# Fitting a minibinder to the VirB7 lipoprotein

An exposed protein strand poses two chemical problems for a binder. Its backbone amides and carbonyls need partners if they are to give up water, and the side chains around them mix oily and charged groups that call for different neighbors. Such a surface was the site here, on the putative type IV secretion system lipoprotein VirB7 from Aeromonas, and its partner was a 65-residue minibinder. All structures and outcomes below are computational predictions, and none comes from an assay.

Target sequence: MQKILFLFVSMLSLAGCAQIQHYKDYSKAFHQPQTVYVGGEIYAVNKTRDLPNVFGKADLYGGKVQEGMSELRFMGFDSDGMAVLRFTDVKIQSNESVFTRYGRNSVVANTNSFSTLNVNNYSAVGTTNSNTVVTQYQKPEAQVYALLPNTAEFKFNPADKKLKMDGVTIEILEVGSNSMSYRLSES

Starting binder sequence: SLLRMTLSNDPDGFLRIHVIVPDGDYDLERVLAFLRRIFDFEDDPEVFVRRDGDEIHFYFRFRLR

A model of the two together, with the target as the first chain:
């Protein structure tokens, strides 16, 4: 009984050392027919990872750090009937951690006192001098910056039916004059 | 900067990408690094590079994983 409980508590402690996971949050539903019109978004994805603790493991409170984003837009058809797609990809570098996000500014006050005493035949006169040094500590700030976004225009023949990119499969269902019906699935 | 690309399907599950960039803006390594963010190559792509006036043309042929 106690050995089993100790193992269980130890295993719960190890849960705080979980590896960093990566997440994708898509703007469009998967596995469902959808229609995009010229200038419309085929999909967008927000990419995140777990906020690292001081040991480089996942934050216990489920904090996330933005890692990047990408977007695919339908720009219409060219004169040869090729679908023109615009892909934008932004990579975000961040050194944010639990310390830079949850850390607090603090104030440390140090007080030093000393006394001098002058004594004569009838009285004693003392002087106390106190110095308080107040030190304010500011938590470190994270540095977060986007690397230069890369934008590409892809020409794609919709008769090929499938385009596999960015971890996504895009299946073309129907083609209109200024629209395209499609379905997303995981690659 | 804007990369102009044309994607084509080949037989046997191969893909071709034709990339056109202004001379001096990108080298092969930068273009390939960008493509690796978009595509999960099964093996290293076949690459052919051609300069045409003030533009560099990259031709890639690869299979996805």
């Amino acid at each position: 009984m106690q050995k089993i409980l100790f193992l269980f508590v130890s295993m719960l402690s190890l849960a705080g050392c979980a590896q960093i996971q990566h997440y994708k949050d898509y703007s469009k539903a998967f596995h469902q027919p959808q229609t995009v019109y010229v200038g419309g978004e085929i999909y967008a994805v927000n990419k995140t990872r777990d906020l690292p603790n001081v040991f480089g493991k996942a934050d216990l409170y489920g904090g996330k750090v933005q890692e990047g984003m990408s977007e695919l837009r339908f720009m219409g058809f060219d004169s040869d009937g090729m679908a023109v797609l615009r892909f934008t990809d932004v990579k975000i570098q961040s050194n944010e951690s639990v310390f830079t996000r949850y850390g607090r500014n603090s104030v440390v006050a140090n007080t030093n006192s000393f006394s001098t005493l002058n004594v004569n035949n009838y009285s004693a006169v003392g002087t106390t001098n106190s110095n308080t040094v107040v030190t304010q500590y500011q938590k470190p700030e994270a540095q977060v910056y986007a690397l230069l976004p890369n934008t590409a225009e892809f020409k794609f023949n919709p008769a090929d039916k499938k385009l596999k990119m960015d971890g996504v499969t895009i299946e073309i269902l129907e083609v209109g004059s200024n629209s395209m019906s499609y379905r997303l699935s995981e690659s | 900067s804007l990369l102009r690309m044309t994607l084509s399907n080949d037989p046997d599950g191969f893909l071709r990408i034709h990339v056109i960039v202004p001379d001096g803006d990108y080298d092969l390594e930068r273009v390939l690094a960008f493509l690796r963010r978009i595509f999960d190559f099964e093996d290293d792509p076949e690459v052919f590079v051609r300069r045409d006036g003030d533009e560099i043309h990259f031709y890639f042929r690869f299979r996805l994983r």

In the starting model, the binder's opening loop and first strand formed backbone hydrogen bonds with target Thr151, Glu153 and Lys155. Its first helix lay against target Phe87, Phe154 and Met165, and binder Arg37 made a salt bridge to target Asp89. Each mutant was built on, and compared with, the best design so far, called the parent.

## Ser1 to Ile

Replacing binder Ser1 with Ile left predicted binding essentially unchanged. Serine had only grazed target Pro149 and Thr151, whereas isoleucine made a backbone hydrogen bond to Thr151. A bond at a mobile chain end may be worth little, and Ser1 stayed.

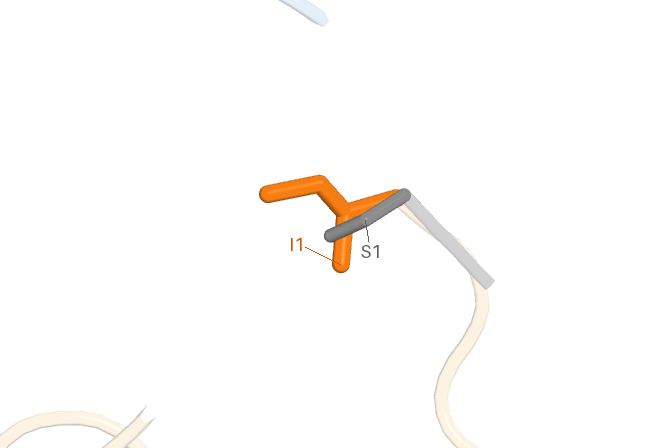
Ser1 to Ile, with the old side chain gray and the new one orange; target residues, blue in these close-ups, are too distant to be drawn here. The close-ups each come from a single predicted structure, whose polar contacts are dashed; only those that persist from model to model count as bonds in the text.

## Leu2 to Ser

Serine in place of binder Leu2 ranked about level with the parent. Leucine had rested against target Thr151 and Ala152, but the mutant could not be placed reliably, so the tie said little about how a small polar group fitted there. Leu2 was retained.

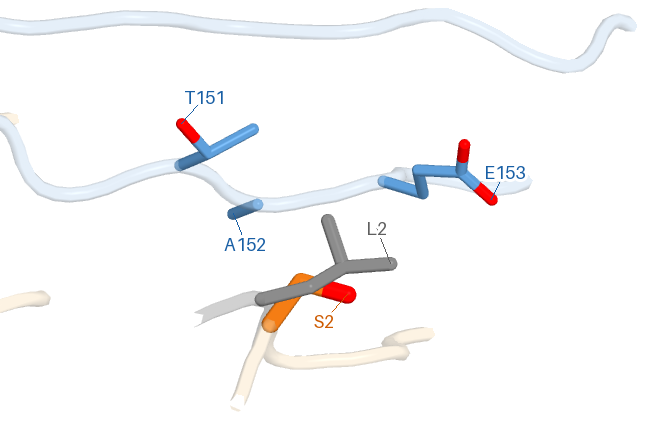
Leu2 to Ser, beside target Thr151, Ala152 and Glu153.

## Phe34 to His, Phe39 to His and Arg65 to Ile

Together, these binder substitutions were predicted to impair binding. In the parent, helix residue Phe34 touched target Asn150 and Ala152, loop residue Phe39 touched Phe154 and Met165, and Arg65 had a backbone hydrogen bond to Lys164. The mutant's position was uncertain. More polar histidine rings may have suited the largely nonpolar surface poorly, but no single substitution could be blamed. All were discarded.

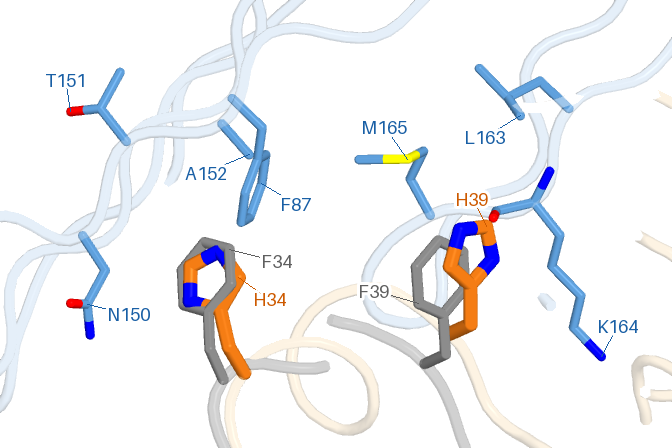
Phe34 to His and Phe39 to His, with target residues including Phe87, Asn150, Ala152 and Met165.

## Phe39 to Ile

Changing only binder Phe39, to Ile, gave a predicted loss. The ring had lain against target Phe154 and Met165, and no dependable binding arrangement emerged without it. Since isoleucine is also hydrophobic, the ring's reach or flat shape probably mattered. The parent was kept.

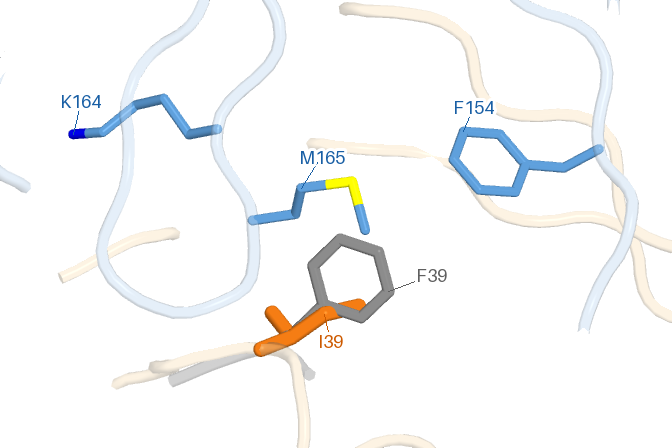
Phe39 to Ile, near target Phe154, Lys164 and Met165.

## Phe34 to Tyr

Tyrosine at binder position 34 was predicted to improve binding. Like phenylalanine, it packed against target Asn150 and Ala152. Elsewhere, binder Thr6 met target Lys155, and binder Asn9 gained hydrogen bonds with Asp160 and Lys162, while binder Arg37 lost touch with target Lys91 and binder Phe39 with target Phe154. A ring tipped with a hydroxyl may suit this partly polar spot, although the hydroxyl had no identified partner. This mutant became the parent.

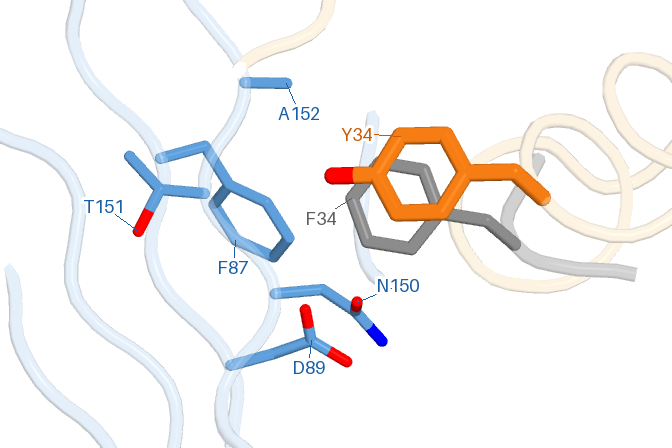
Phe34 to Tyr, with target Phe87, Asp89, Asn150, Thr151 and Ala152.

## Ser1 to Gln

The substitution of binder Ser1 by Gln was predicted to be tolerated, without benefit. Serine skimmed target Thr151, and the longer glutamine merely brushed Pro149 as well. As with isoleucine, the terminal side chain seemed to matter little, and serine remained.

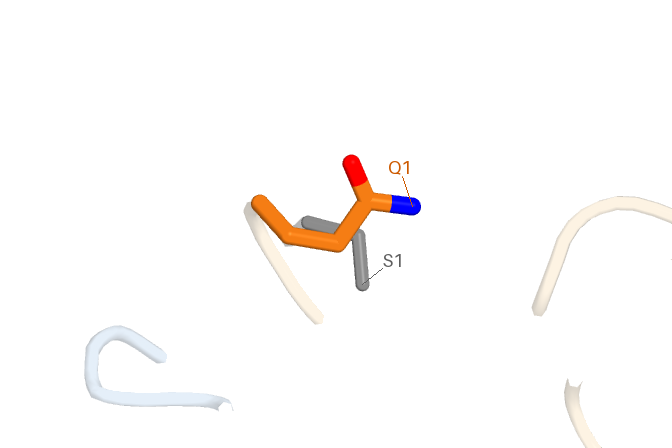
Ser1 to Gln, with no target residue near enough to be drawn.

## Leu3 to Ala

Trimming binder Leu3 to Ala ranked worse. This loop residue had packed against target Ala152 and made backbone hydrogen bonds with Thr151 and Glu153; the mutant could not be positioned with confidence. Alanine offers the same backbone groups, so the larger side chain may have helped to seat the loop. The substitution was dropped.

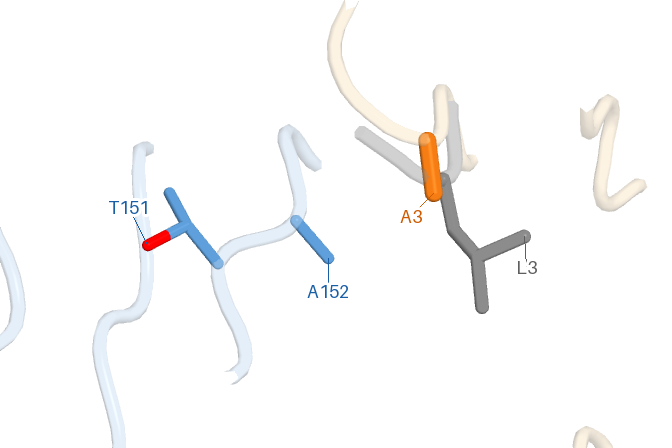
Leu3 to Ala, next to target Thr151 and Ala152.

## Leu2 to Met

With Met replacing binder Leu2, the mutant came out ahead in the prediction. Methionine kept leucine's contacts with target Thr151 and Ala152 and also reached Glu153, although binder Leu3 lost its backbone bond to Thr151. A longer, unbranched chain may have lain more easily along the target strand. The level result with serine suggested that leucine had contributed little. Met2 was carried forward.

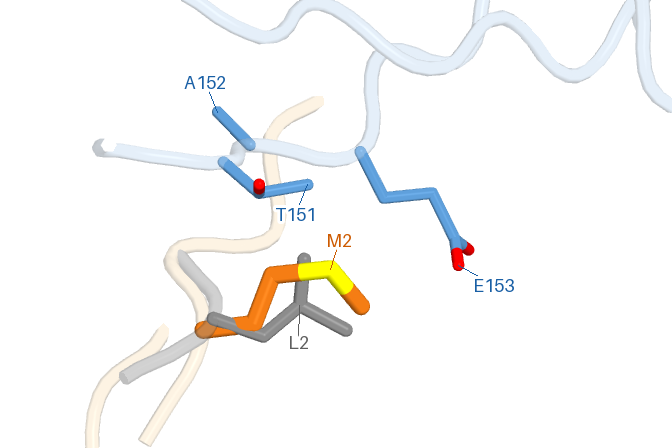
Leu2 to Met, alongside target Thr151, Ala152 and Glu153.

## Asn9 to Arg

Arginine in place of binder Asn9 was predicted to be damaging. From the first strand, asparagine had touched target Asp160, shared a backbone hydrogen bond with it, and bonded to the backbone of Lys162. Arginine kept only the packing, with no salt bridge despite its opposite charge. Binder Leu7 also left target Phe154, though binder Leu3 and Met5 regained contacts around target Ala152. A short amide apparently fitted this polar corner better, and Asn9 stayed.

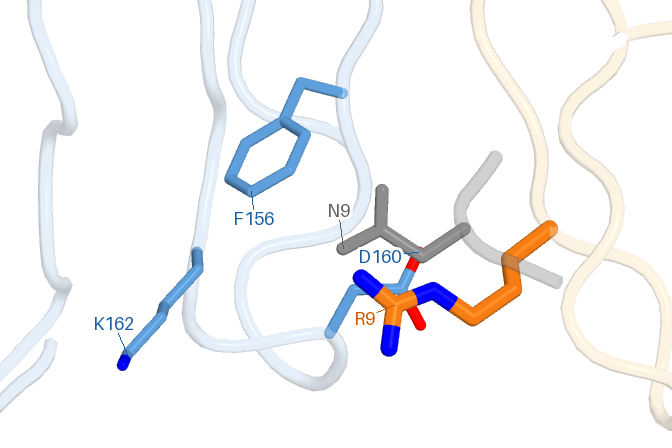
Asn9 to Arg, with target Phe156, Asp160 and Lys162.

## Met5 to Leu

Exchanging binder Met5 for Leu brought a predicted gain. Both residues paired their backbone with target Glu153 and Lys155 and packed on Phe154, so the contacts did not explain the difference. Leucine has fewer rotatable bonds and may have paid less to settle against the ring. It entered the parent.

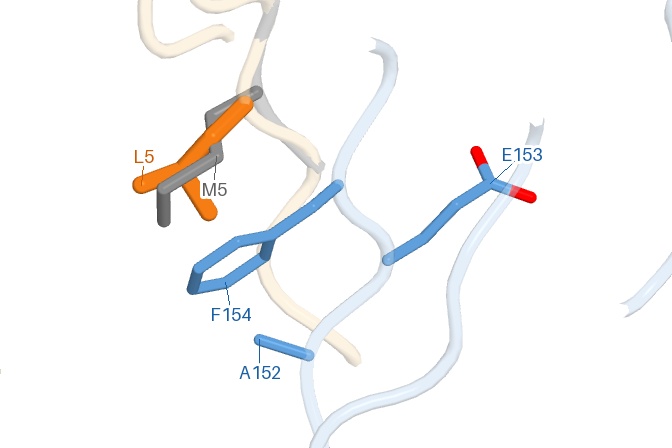
Met5 to Leu, facing target Ala152, Glu153 and Phe154.

## Leu7 to Met

The opposite exchange, binder Leu7 to Met, was predicted to impair binding severely. Methionine preserved this strand residue's packing against target Phe154 and Leu163 and its backbone bond to Lys155. The contacts left so large a loss unexplained, though leucine's compact, branched shape may have fitted more closely. Leu7 was kept.

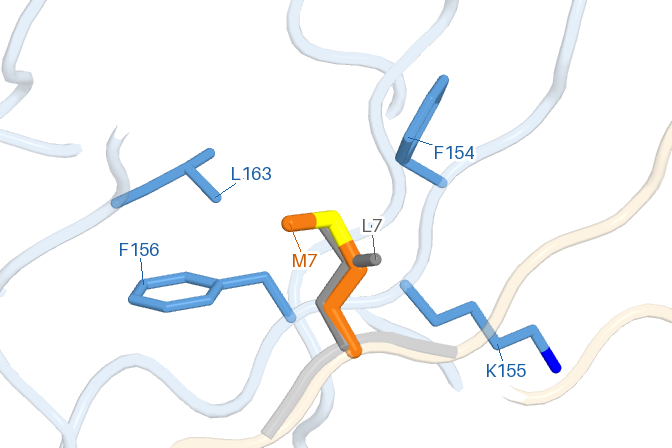
Leu7 to Met, among target Phe154, Lys155, Phe156 and Leu163.

## Leu3 to Met

Methionine at binder position 3 was predicted to be advantageous. Before and after, the residue's only steady link to the target was a backbone hydrogen bond with Glu153, so no new contact accounted for the gain. A flexible chain may have preserved the bulk that alanine lacked while letting the loop settle. Met3 was adopted.

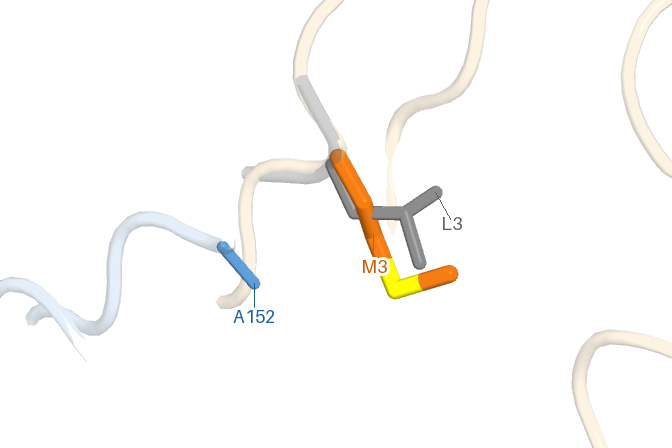
Leu3 to Met, near target Ala152.

## Met3 to Phe

Changing binder Met3 to Phe put the mutant far behind in the prediction. Methionine had bonded to target Glu153 through its backbone, whereas the mutant had no trustworthy placement. Taken with the alanine and leucine results, this suggested that the position needed moderate bulk but accommodated a rigid ring poorly. The parent stood.

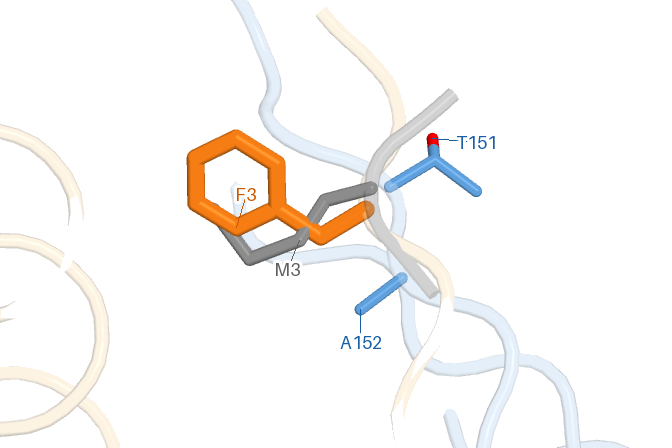
Met3 to Phe, beside target Thr151 and Ala152.

## Arg50 to Glu

Reversing the charge of binder Arg50 with Glu was neutral in the prediction. Neither side chain, on the third strand, made lasting contact with the target, which probably explained the indifference. Arg50 was left in place.

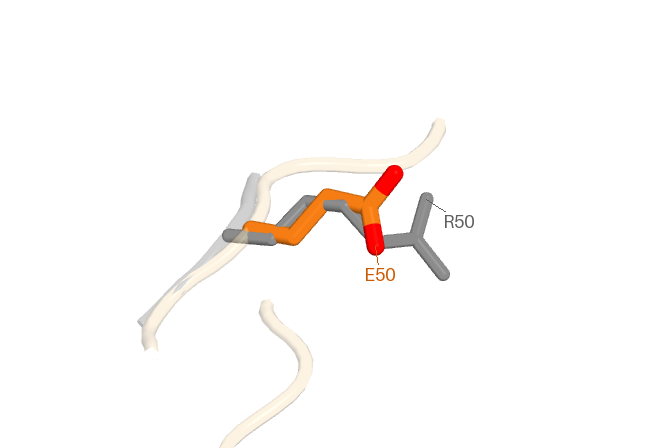
Arg50 to Glu, with no target residue close enough to appear.

## Ile38 to Val, Val47 to Tyr and Leu64 to Glu

This combination of binder substitutions ranked better. On the helix, Val38 traded isoleucine's contact with target Phe87 for one with Phe154, while keeping the packing on Met165 and the backbone bond to Asp166. Position 47, on the third strand, had no steady target contact with either residue. Near the chain end, Glu64 rested against target Lys164, which leucine had scarcely reached; their charges were complementary, but no salt bridge was seen.

Binder Tyr34 also gained contact with target Phe154, while binder Asn9 lost its packing and backbone bond with target Asp160, and binder Phe39 left target Met165. Repacking around Phe154 may have helped, but credit could not be divided among the substitutions. All three passed into the parent.

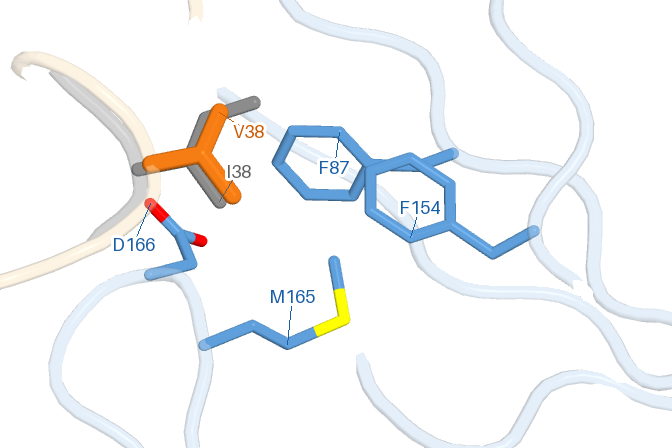
Ile38 to Val, with target Phe87, Phe154, Met165 and Asp166.

## Ser8 to Asp

Aspartate in place of binder Ser8 made no appreciable difference to predicted binding. Serine, on the first strand, had only a glancing contact with target Asp160, and aspartate had no steady one. The like charges presumably stayed far enough apart to cost little. Ser8 was retained.

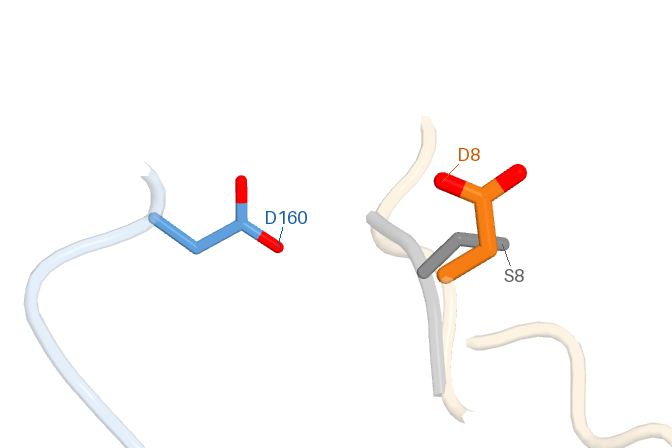
Ser8 to Asp, near target Asp160.

## Leu5 to Ser, Leu7 to Tyr and Phe39 to Pro

Made together, these binder substitutions produced a large predicted loss. Ser5 kept the backbone bond to target Lys155 but lost both the bond to Glu153 and the packing on Phe154. Tyr7 retained its own backbone bond to Lys155 and pressed against Phe154, Leu163 and Met165. Pro39 touched Phe87 and Asp166, where phenylalanine had touched Phe154.

The binder shifted, with its Asn9 reaching target Lys164 and its Arg37 reaching target Asn150. Binder Met2 came away from target Thr151 and Ala152, and binder Met3 lost its bond to Glu153. The new contacts apparently could not make up for a loosened strand pairing, though individual effects were inseparable. The mutant was set aside.

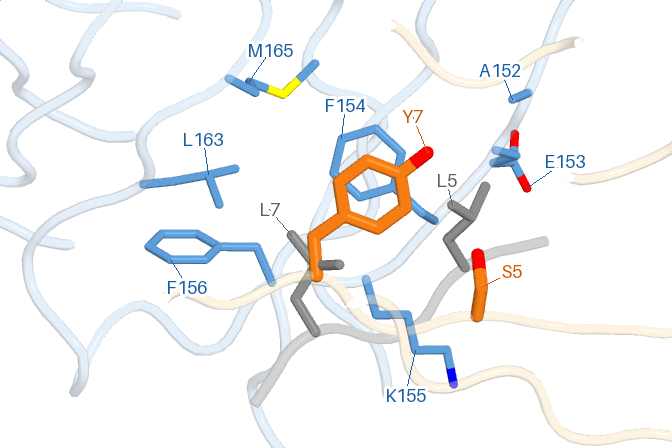
Leu7 to Tyr and Leu5 to Ser, with target residues including Glu153, Phe154, Lys155, Leu163 and Met165.

## Leu5 to Met

Returning binder Leu5 to Met ranked worse. The backbone bonds to target Glu153 and Lys155 and the packing on Phe154 persisted. Binder Tyr34 even gained contact with target Ala152, and binder Phe39 with target Met165, so the contacts did not explain the loss. It did agree with the earlier preference for leucine, which was kept.

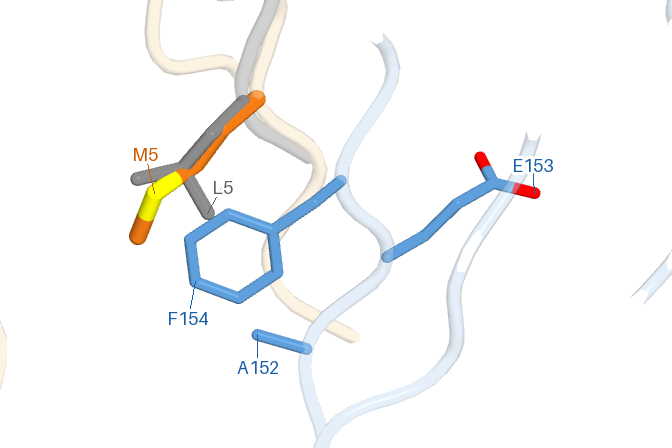
Leu5 to Met, opposite target Ala152, Glu153 and Phe154.

## The resulting design

The best design was the parent established by the substitutions at positions 38, 47 and 64. It carried Met2, Met3, Leu5, Tyr34, Val38, Tyr47 and Glu64, ranked far better than the starting binder, and had a confidently predicted interface.

Final binder sequence: SMMRLTLSNDPDGFLRIHVIVPDGDYDLERVLAYLRRVFDFEDDPEYFVRRDGDEIHFYFRFRER

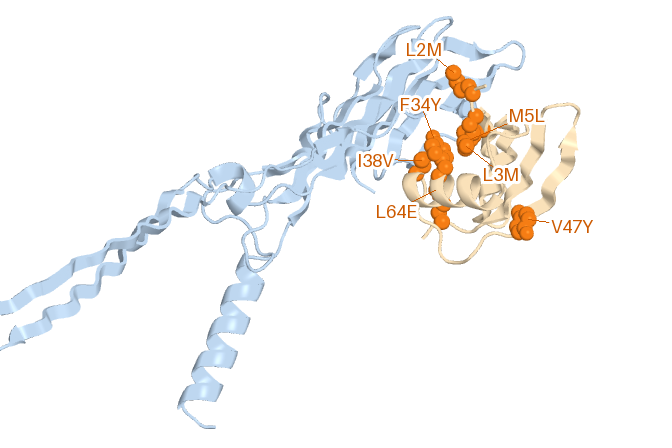
The whole final complex, with the target pale blue, the binder pale orange and side chains that differ from the start as orange spheres.

## What this target wants from a binder

The predictions favored backbone pairing from binder positions 3, 5 and 7 to target Glu153 and Lys155, backed by hydrophobic packing around target Phe154. Leucine was preferred to methionine at 5 and especially at 7. In the opening loop, methionine was preferred at 2 and 3. Tyr34, Val38 and Phe39 completed the cluster on Phe154, with tyrosine also covering target Asn150 and valine touching target Met165, although Val38 was favored only as part of a combination.

Around that cluster, the modelled interface kept binder Asn9 hydrogen-bonded to target Asp160 and binder Arg37 paired with target Asp89. Binder Glu64 lay against target Lys164, but neither it nor Arg37 was tested alone. Binder positions 1, 8 and 50 were indifferent to the substitutions tried.

The predictions argued against alanine or phenylalanine at binder position 3, arginine at 9, isoleucine at 39, and replacing several of the central hydrophobic residues at once with more polar or very differently shaped ones. They favored preserving the strand pairing and refining the shape of the side chains around it.